# Substitutions in a nanobody against a PemK/MazF family toxin

The target is a type II toxin-antitoxin system PemK/MazF family toxin from a Candidatus Woesearchaeota archaeon.

Target sequence: MKQQDLVWVKLPFSDFSGSKIRPAVIVSNNSYNGQGKNVVVCAVTSKLEPKPYSTTLNQENLSEGALPLKSRIRTDKILQIEKSLVEAPFARINNETFDRLVNEAVKLLKRGKE

Starting nanobody, numbered sequentially along the chain: QVQLQESGGGLVAAGGSLRLSCAASGNISNIIMFGWYRQAPGKERELVASIVEDDKTLYADSVKGRFTISRDNAKNTVYLAMASLKPEDTAVYYCAAVIQELDISAGEETINYLYWGQGTQVTVSS

Predicted structure:
């Protein structure tokens, strides 16, 4: 799994033979991804209301694969997760979209004026 | 509940062809994605191919040009046509399906479920 991959992430226990999954974007760099048991992701939501600290995700924002549903990447929902919870990728976001995602994350993390 | 049943695996000589099938049954109102995965002994399960729509596909680099994923929506079945098979293609092949439901209690957030088949063995002899 590589930086910019769109992946399915397993959620806690399901009542079904299937697993509940949610989409996420791998944002950690490939040096980090190659070391240890974890990756860092941004959550992806099907809620499309424009919000700060997020990036719209459509088919045109992908370099590979397909997006089943129009989505929004939450750059305010950053999670470290174990690789064992990540299924194989189903798409990749393009460089322009990833750079926009990083810019939104920087805005989130900058110190505000008091 | 969704059940996935693979078929079409077997033993084949290098350079040969196989066609895998995976039929979905049960509560299958909205399959948004099918995928084929494989796992060789001692290795991690890896994506081979996935399909959202007939022309929206993703292939692993190792199989591009040799494998073709397709789906028959009327039969809720996904196929993997494998040509020019190599010994390194030897693995258990798993079908996967992603089913999407709308969570009424959450309003507009979708819920996705991933289901796996039992797997079918493909063995390519040199």
């Amino acid at each position: 799994m590589k930086q910019q991959d769109l992946v399915w992430v397993k959620l806690p226990f399901s009542d079904f033979s299937g697993s509940k999954i949610r989409p996420a974007v791998i944002v950690s760099n490939n040096s980090y991804n190659g070391q240890g048991k974890n990756v860092v992701v941004c959550a992806v939501t099907s809620k499309l209301e424009p919000k700060p600290y997020s990036t719209t995700l459509n088919q045109e924002n992908l370099s590979e694969g397909a997006l089943p549903l129009k989505s929004r990447i939450r750059t305010d929902k950053i999670l470290q997760i174990e690789k064992s919870l990540v299924e194989a990728p189903f798409a990749r976001i393009n460089n322009e979209t990833f750079d926009r995602l990083v810019n939104e994350a920087v805005k989130l993390l900058k110190r505000g004026k008091e | 509940q969704v059940q996935l049943q693979e078929s079409g695996g077997g033993l084949v000589a290098a350079g040969g062809s196989l066609r895998l099938s995976c039929a979905a049954s049960g509560n299958i109102s909205n399959i948004i994605m099918f995928g084929w995965y494989r796992q060789a002994p001692g290795k991690e399960r890896e994506l081979v191919a996935s399909i959202v729509e007939d022309d929206k596909t993703l292939y692993a680099d190792s199989v591009k040009g040799r494998f073709t994923i397709s789906r028959d929506n009327a039969k809720n079945t996904v196929y993997l046509a494998m040509a020019s098979l190599k010994p390194e293609d030897t693995a258990v092949y798993y079908c996967a399906a992603v089913i999407q439901e709308l969570d009424i209690s959450a309003g507009e957030e979708t819920i996705n479920y991933l289901y796996w088949g039992q797997g079918t063995q493909v063995t390519v002899s040199s």

Every structure and binding outcome here is predicted from a modeled interface, not measured.

## K56V and N112L

Together, K56V in CDR2 and N112L in CDR3 bring a large predicted gain. Leucine keeps the asparagine's contacts with target W8 and I21, including a main-chain hydrogen bond to I21, and also reaches target L69. V56 gives up the lysine's contact with target Q59. A better match to the nonpolar patch is the likely benefit, although neither substitution is tested alone. This mutant becomes the parent sequence.

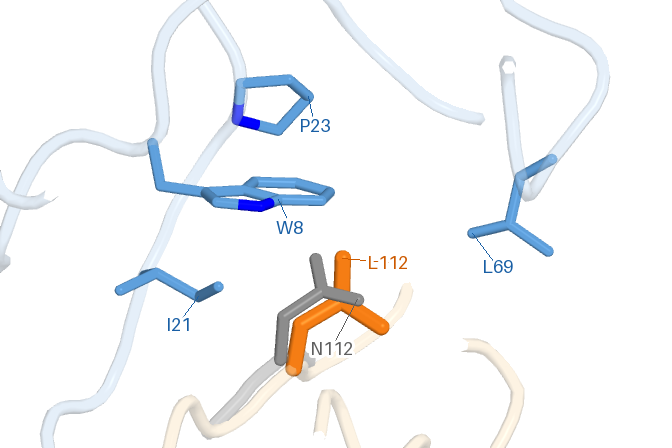
N112L beside target W8, I21 and L69, with the old side chain gray, the new one orange and target residues blue. Dashes in these pictures mark polar contacts in a single prediction; a bond that most other predictions lack is treated as absent in the text.

## V52T and Y113R

The V52T, Y113R mutant ranks worse and is set aside. The more polar T52 holds target A66 but loses P68. R113 forms a salt bridge with target D15, yet brings its positive charge near target K20. Either the lost nonpolar contact or the repulsion could contribute.

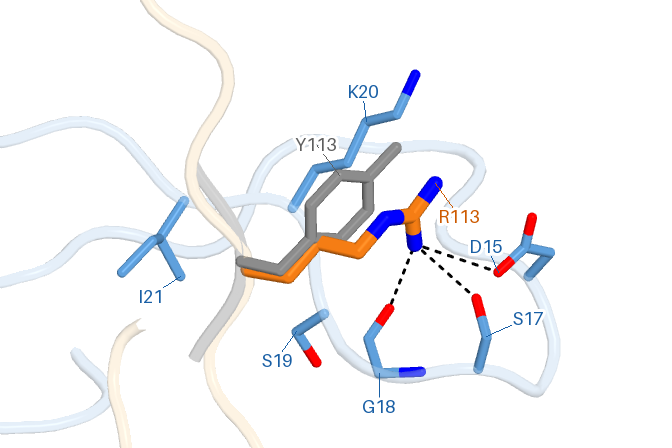
Y113R among target D15, G18 and K20.

## V98Y and E109D

Pairing V98Y with E109D produces a large predicted loss. Y98 still meets target W8 and I21, but the shorter D109 exchanges hydrogen bonds to target T45 and S46 for salt bridges with R22 and K77. The nanobody shifts, and its M33 and Y37 lose contacts along target residues 88 to 90. Added bulk, shorter reach or both may displace it.

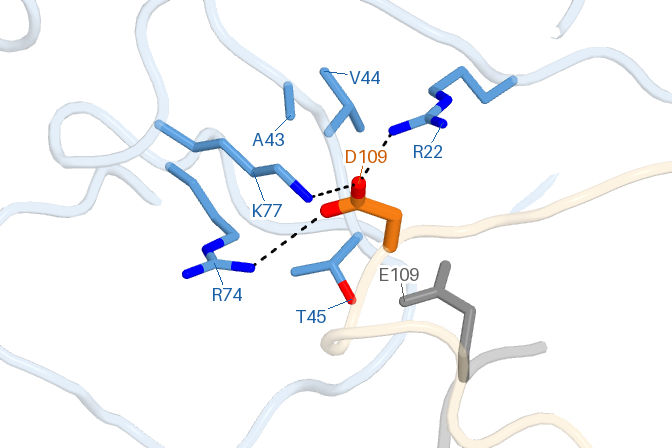
E109D near target R22, T45 and K77, with the old binder laid onto the new pose.

## Y113L and Y115R

With Y113L and Y115R, the nanobody underperforms in silico. L113 still rests against target K20, while R115 stays on target S17 and G18 and adds a hydrogen bond to the S17 backbone. These contacts do not explain the decline.

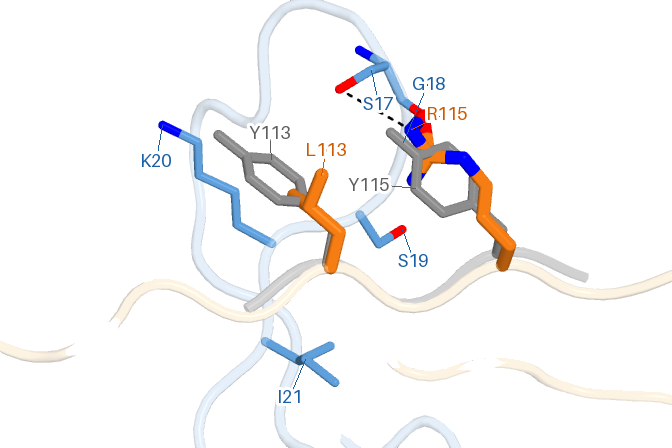
Y113L and Y115R along target S17 to I21.

## V98P and L114D

V98P with L114D is far less likely to bind, by the model. Both original side chains lie against target W8 and I21, and L114 also touches target E87. The mutant cannot be placed reliably, so its contacts are unknown. Proline might distort the base of CDR3, and aspartate would put a charge beside nonpolar and acidic groups.

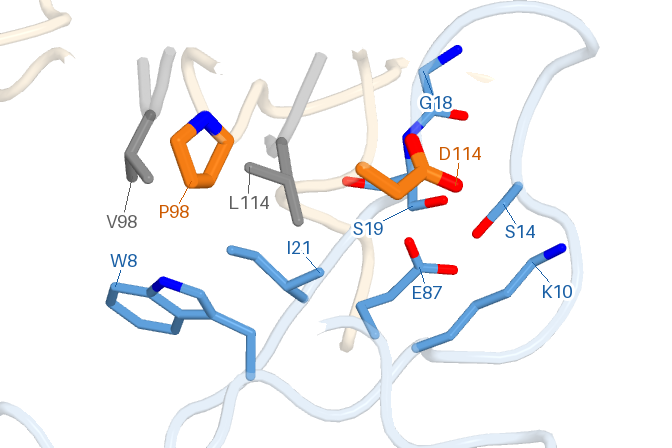
V98P and L114D laid onto the parent's pose, near target W8, I21 and E87.

## E109M and T110Q

A predicted loss follows E109M and T110Q. In the parent sequence, E109 hydrogen-bonds to target T45 and S46, and T110 also bonds to S46. The replacements only graze the target, M109 at K47 and Q110 at S46 and L69, suggesting that the polar network matters.

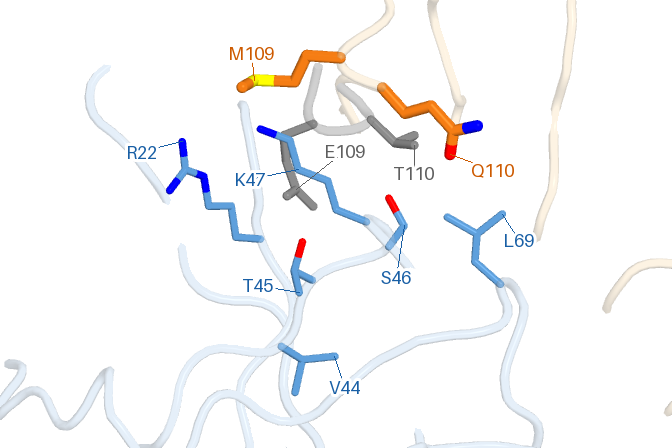
E109M and T110Q beside target T45, S46, K47 and L69.

## L58A and Y113R

Combining L58A with Y113R outperforms the parent sequence in silico. The smaller A58 preserves contact with target G65. R113 again lies near target K20, as tyrosine does, and adds a salt bridge to D15 and a hydrogen bond to the G18 backbone. Since Y113R ranks worse alongside V52T, the accompanying substitution evidently matters. L58A and Y113R are both carried forward.

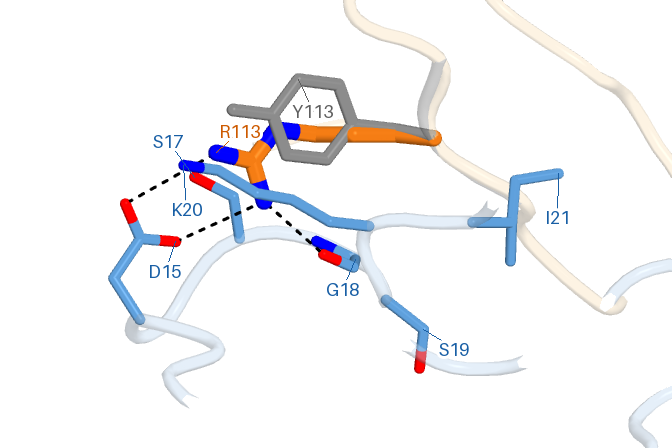
Y113R with target D15, G18, S19 and K20.

## L112G and R113P

The mutant bearing L112G and R113P ranks far worse. Both new residues merely brush target I21. Gone are the leucine's contacts with target W8 and L69, its main-chain bond to I21, and the arginine's bridge to target D15. Flexible glycine next to constrained proline probably suits this backbone pairing poorly.

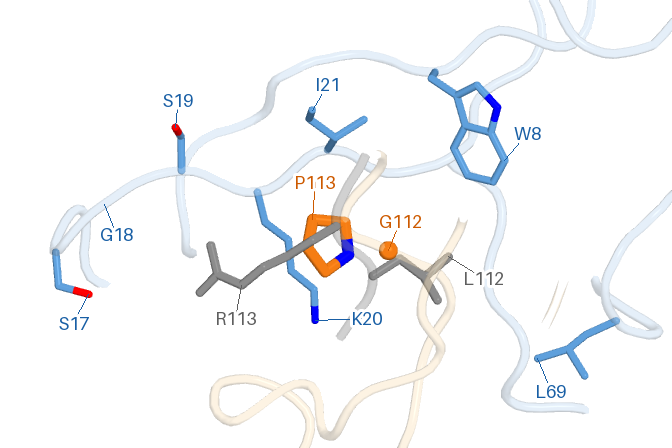
L112G and R113P facing target W8, K20, I21 and L69.

## S50F and E108Y

S50F plus E108Y is less likely to bind, by the model. Where serine only skims target A66, F50 covers G65, A66 and F90. Y108 finds no lasting partner, and its binder neighbors G107 and E109 lose contacts with target K47 and R22, respectively. Disturbing CDR3 may outweigh the added surface.

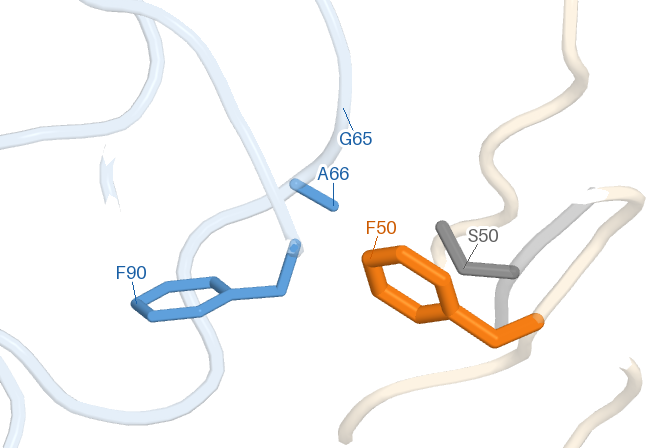
S50F against target G65, A66 and F90.

## R113M and L114F

R113M and L114F leave the ranking about the same, and the parent sequence stays. M113 lies along target G18 to K20 without the salt bridge to D15. F114 keeps the leucine's contacts and adds target W8 and A88. The effects may cancel, or both may be small.

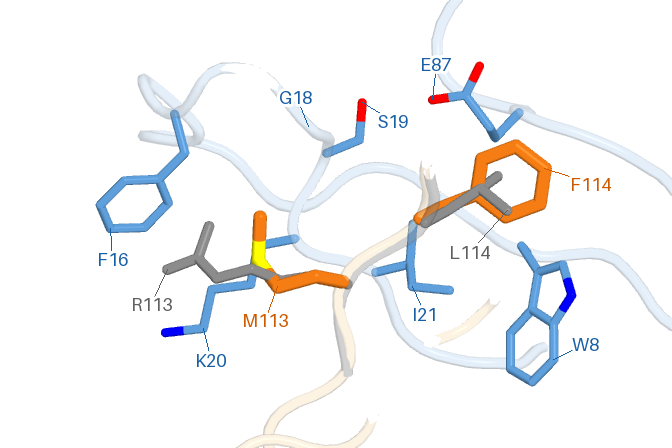
R113M and L114F near target W8, K20, I21 and E87.

## E108R and Y115A

Introducing E108R and Y115A makes little predicted difference, and neither is kept. Binder position 108 scarcely reaches target K47 with either charge, while A115 loses the tyrosine's contact with target G18. Both side chains appear peripheral here.

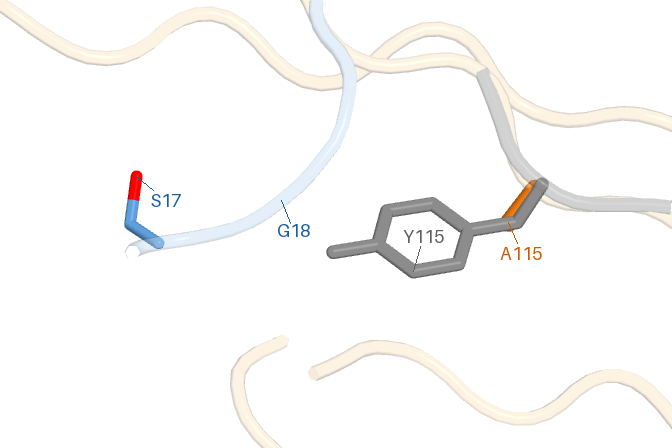
Y115A beside target S17 and G18.

## S50G and L112I

The S50G, L112I pair underperforms in silico. G50 loses a marginal contact with target A66. I112 retains target W8 and I21 but misses L69, and binder V98 also parts from I21. Branching closer to the backbone may fit this patch less well, though the glycine could share the cost.

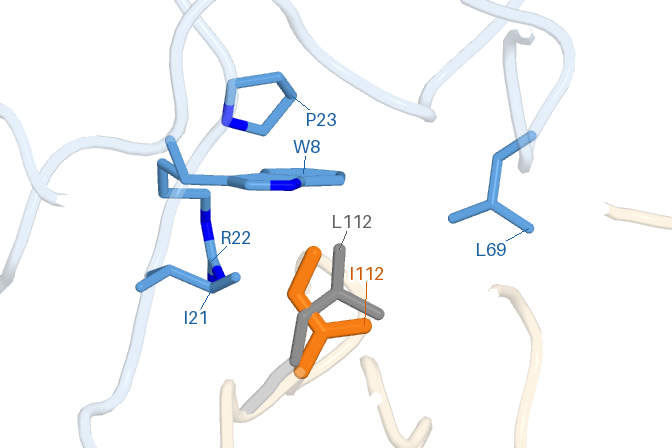
L112I among target W8, I21 and L69.

## G107D and R113F

G107D and R113F yield a predicted gain and enter the parent sequence. D107 preserves the glycine's backbone hydrogen bond to target K47 and adds a salt bridge with target R22, which also gains a hydrogen bond with binder S105. F113 stays against target S19 and K20, giving up the D15 bridge but removing a positive charge beside K20. Better charge matching at either site could account for the result.

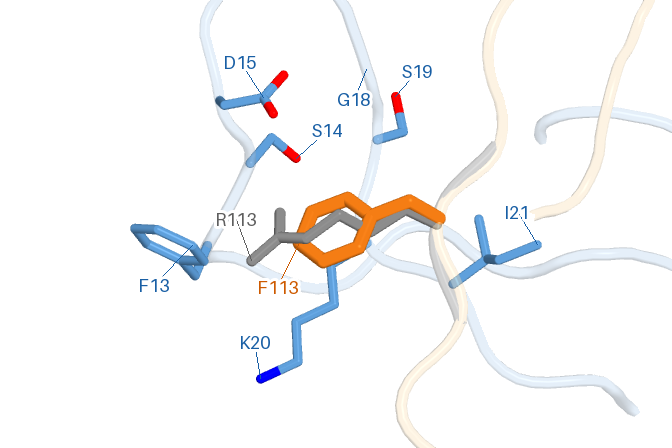
R113F near target D15, S19 and K20.

## S50G and E109L

S50G combined with E109L ranks far worse than the new parent sequence. G50 again makes no stable contact. L109 touches target K47 in place of R22, T45 and S46, and its side chain cannot form the glutamate's hydrogen bonds, plausibly a major part of the penalty.

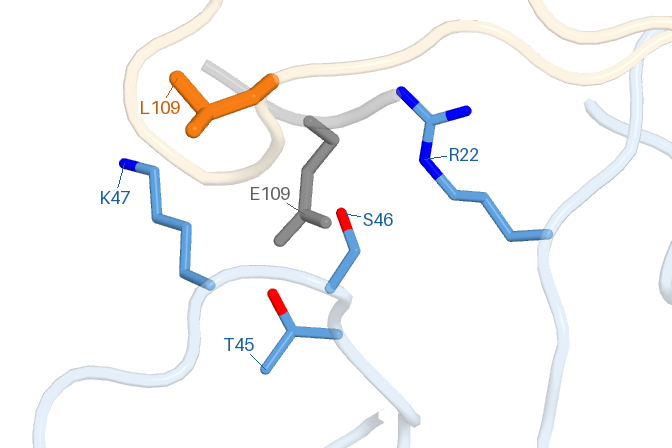
E109L beside target R22, T45, S46 and K47.

## S50G and V52I

For S50G with V52I, the result is a predicted loss. I52 adds target L67 to the valine's contacts with A66 and P68, while G50 loses its light touch on A66. Elsewhere, binder M33 leaves target F90, and binder S105 and D107 release target R22. Those indirect losses may exceed the local benefit.

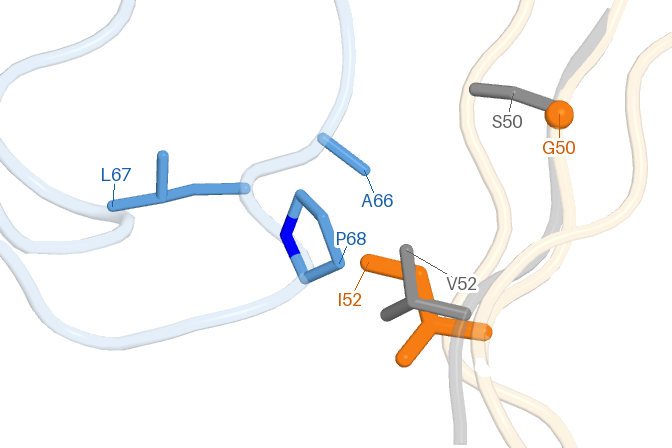
S50G and V52I near target A66, L67 and P68.

## L112F and L114F

The double substitution L112F, L114F makes binding less likely, by the model. Both rings keep the leucines' contacts, with F112 adding target P23 and F114 adding target W8 and A88. However, binder I32 and V98 lose target L69 and I21, respectively, so two rings may crowd the patch.

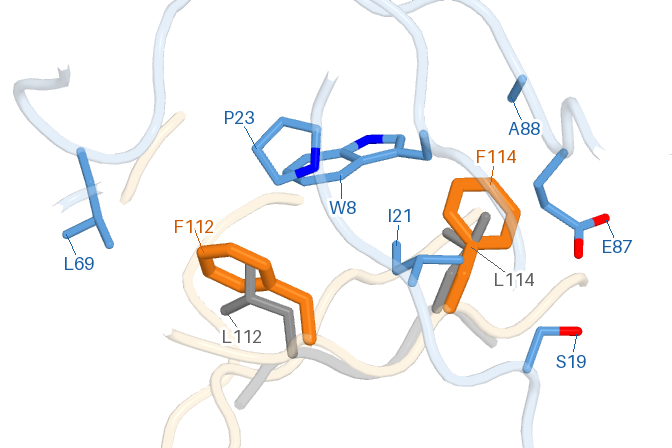
L112F and L114F around target W8, I21, P23 and A88.

## L114N and Y115I

L114N with Y115I underperforms by a wide margin in silico. N114 maintains the main-chain bond to target S19 and hydrogen-bonds to E87, but sets a polar amide against I21. I115 loses target S17 and G18, and binder D107 loses its salt bridge. Given the earlier tolerance of Y115A, polarity at 114 is the likelier cause.

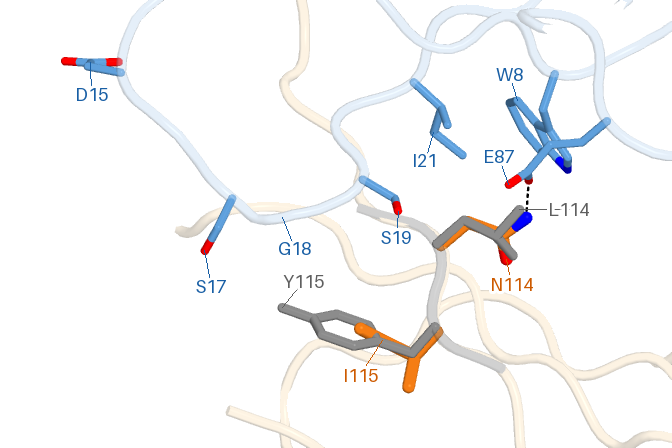
L114N and Y115I near target S17, S19, I21 and E87.

## L114R and Y115G

A large predicted loss accompanies L114R and Y115G. Neither new residue holds a lasting contact, the main-chain bond to target S19 disappears, and the nanobody moves. Despite nearby target E87, arginine seems a poor replacement for leucine against target I21.

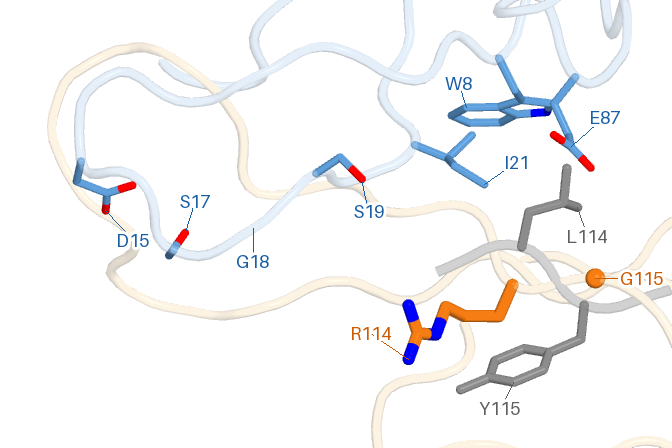
L114R and Y115G with target S17, S19, I21 and E87.

## M33V and E109V

The M33V, E109V mutant ranks worse. In CDR1, the shorter V33 keeps target P68 but no longer reaches A66 or F90. V109 trades hydrogen bonds with target T45 and S46 for contact with K47. Either loss could be responsible.

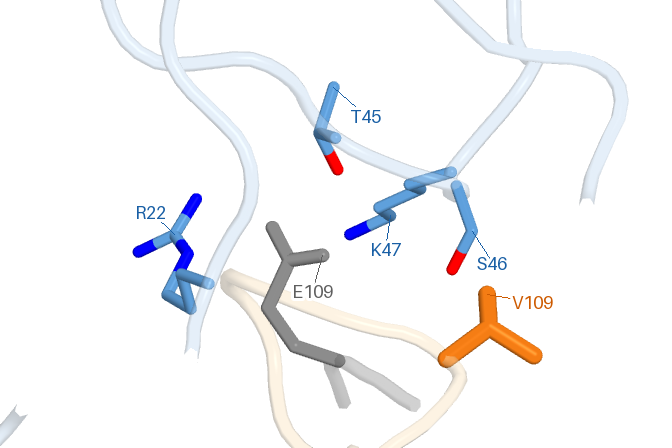
E109V beside target R22, T45, S46 and K47.

## The resulting nanobody

The best design carries K56V, L58A, G107D, N112L and Y113F, and ranks far better than the start, with a confidently predicted interface.

Final sequence: QVQLQESGGGLVAAGGSLRLSCAASGNISNIIMFGWYRQAPGKERELVASIVEDDVTAYADSVKGRFTISRDNAKNTVYLAMASLKPEDTAVYYCAAVIQELDISADEETILFLYWGQGTQVTVSS

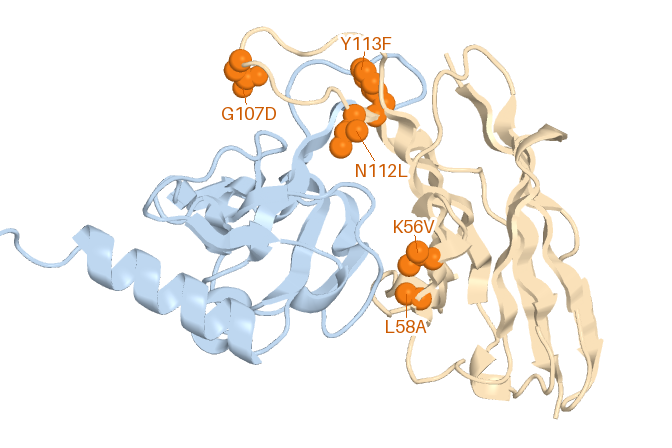
The final complex, with the target pale blue, the binder pale orange and side chains that differ from the start as orange spheres.

## What the predictions favor

Because the substitutions come in pairs, individual preferences are inferences. The predictions favor a CDR3 whose positions 112 and 114 pair with the backbone of target I21 and S19. Leucines there, together with binder V98, cover the nonpolar surface of target W8, I21 and L69. Phenylalanine appears tolerable at 114, but every mutant with a polar or charged residue there ranks far worse.

The target's R22, T45 and S46 call for polar partners. Glutamate is favored at binder 109, where every mutant with a shorter acid or a nonpolar residue underperforms, and aspartate at 107 complements target R22. Binder 113 accepts varied long or aromatic side chains along target K20, while 108 and 115 seem less demanding.

At the flank, the predictions favor keeping binder M33 and V52 against target A66 and P68, along with serine at 50. They disfavor proline or glycine in the paired stretch of CDR3, and added bulk that wins local contacts while its neighbors lose theirs.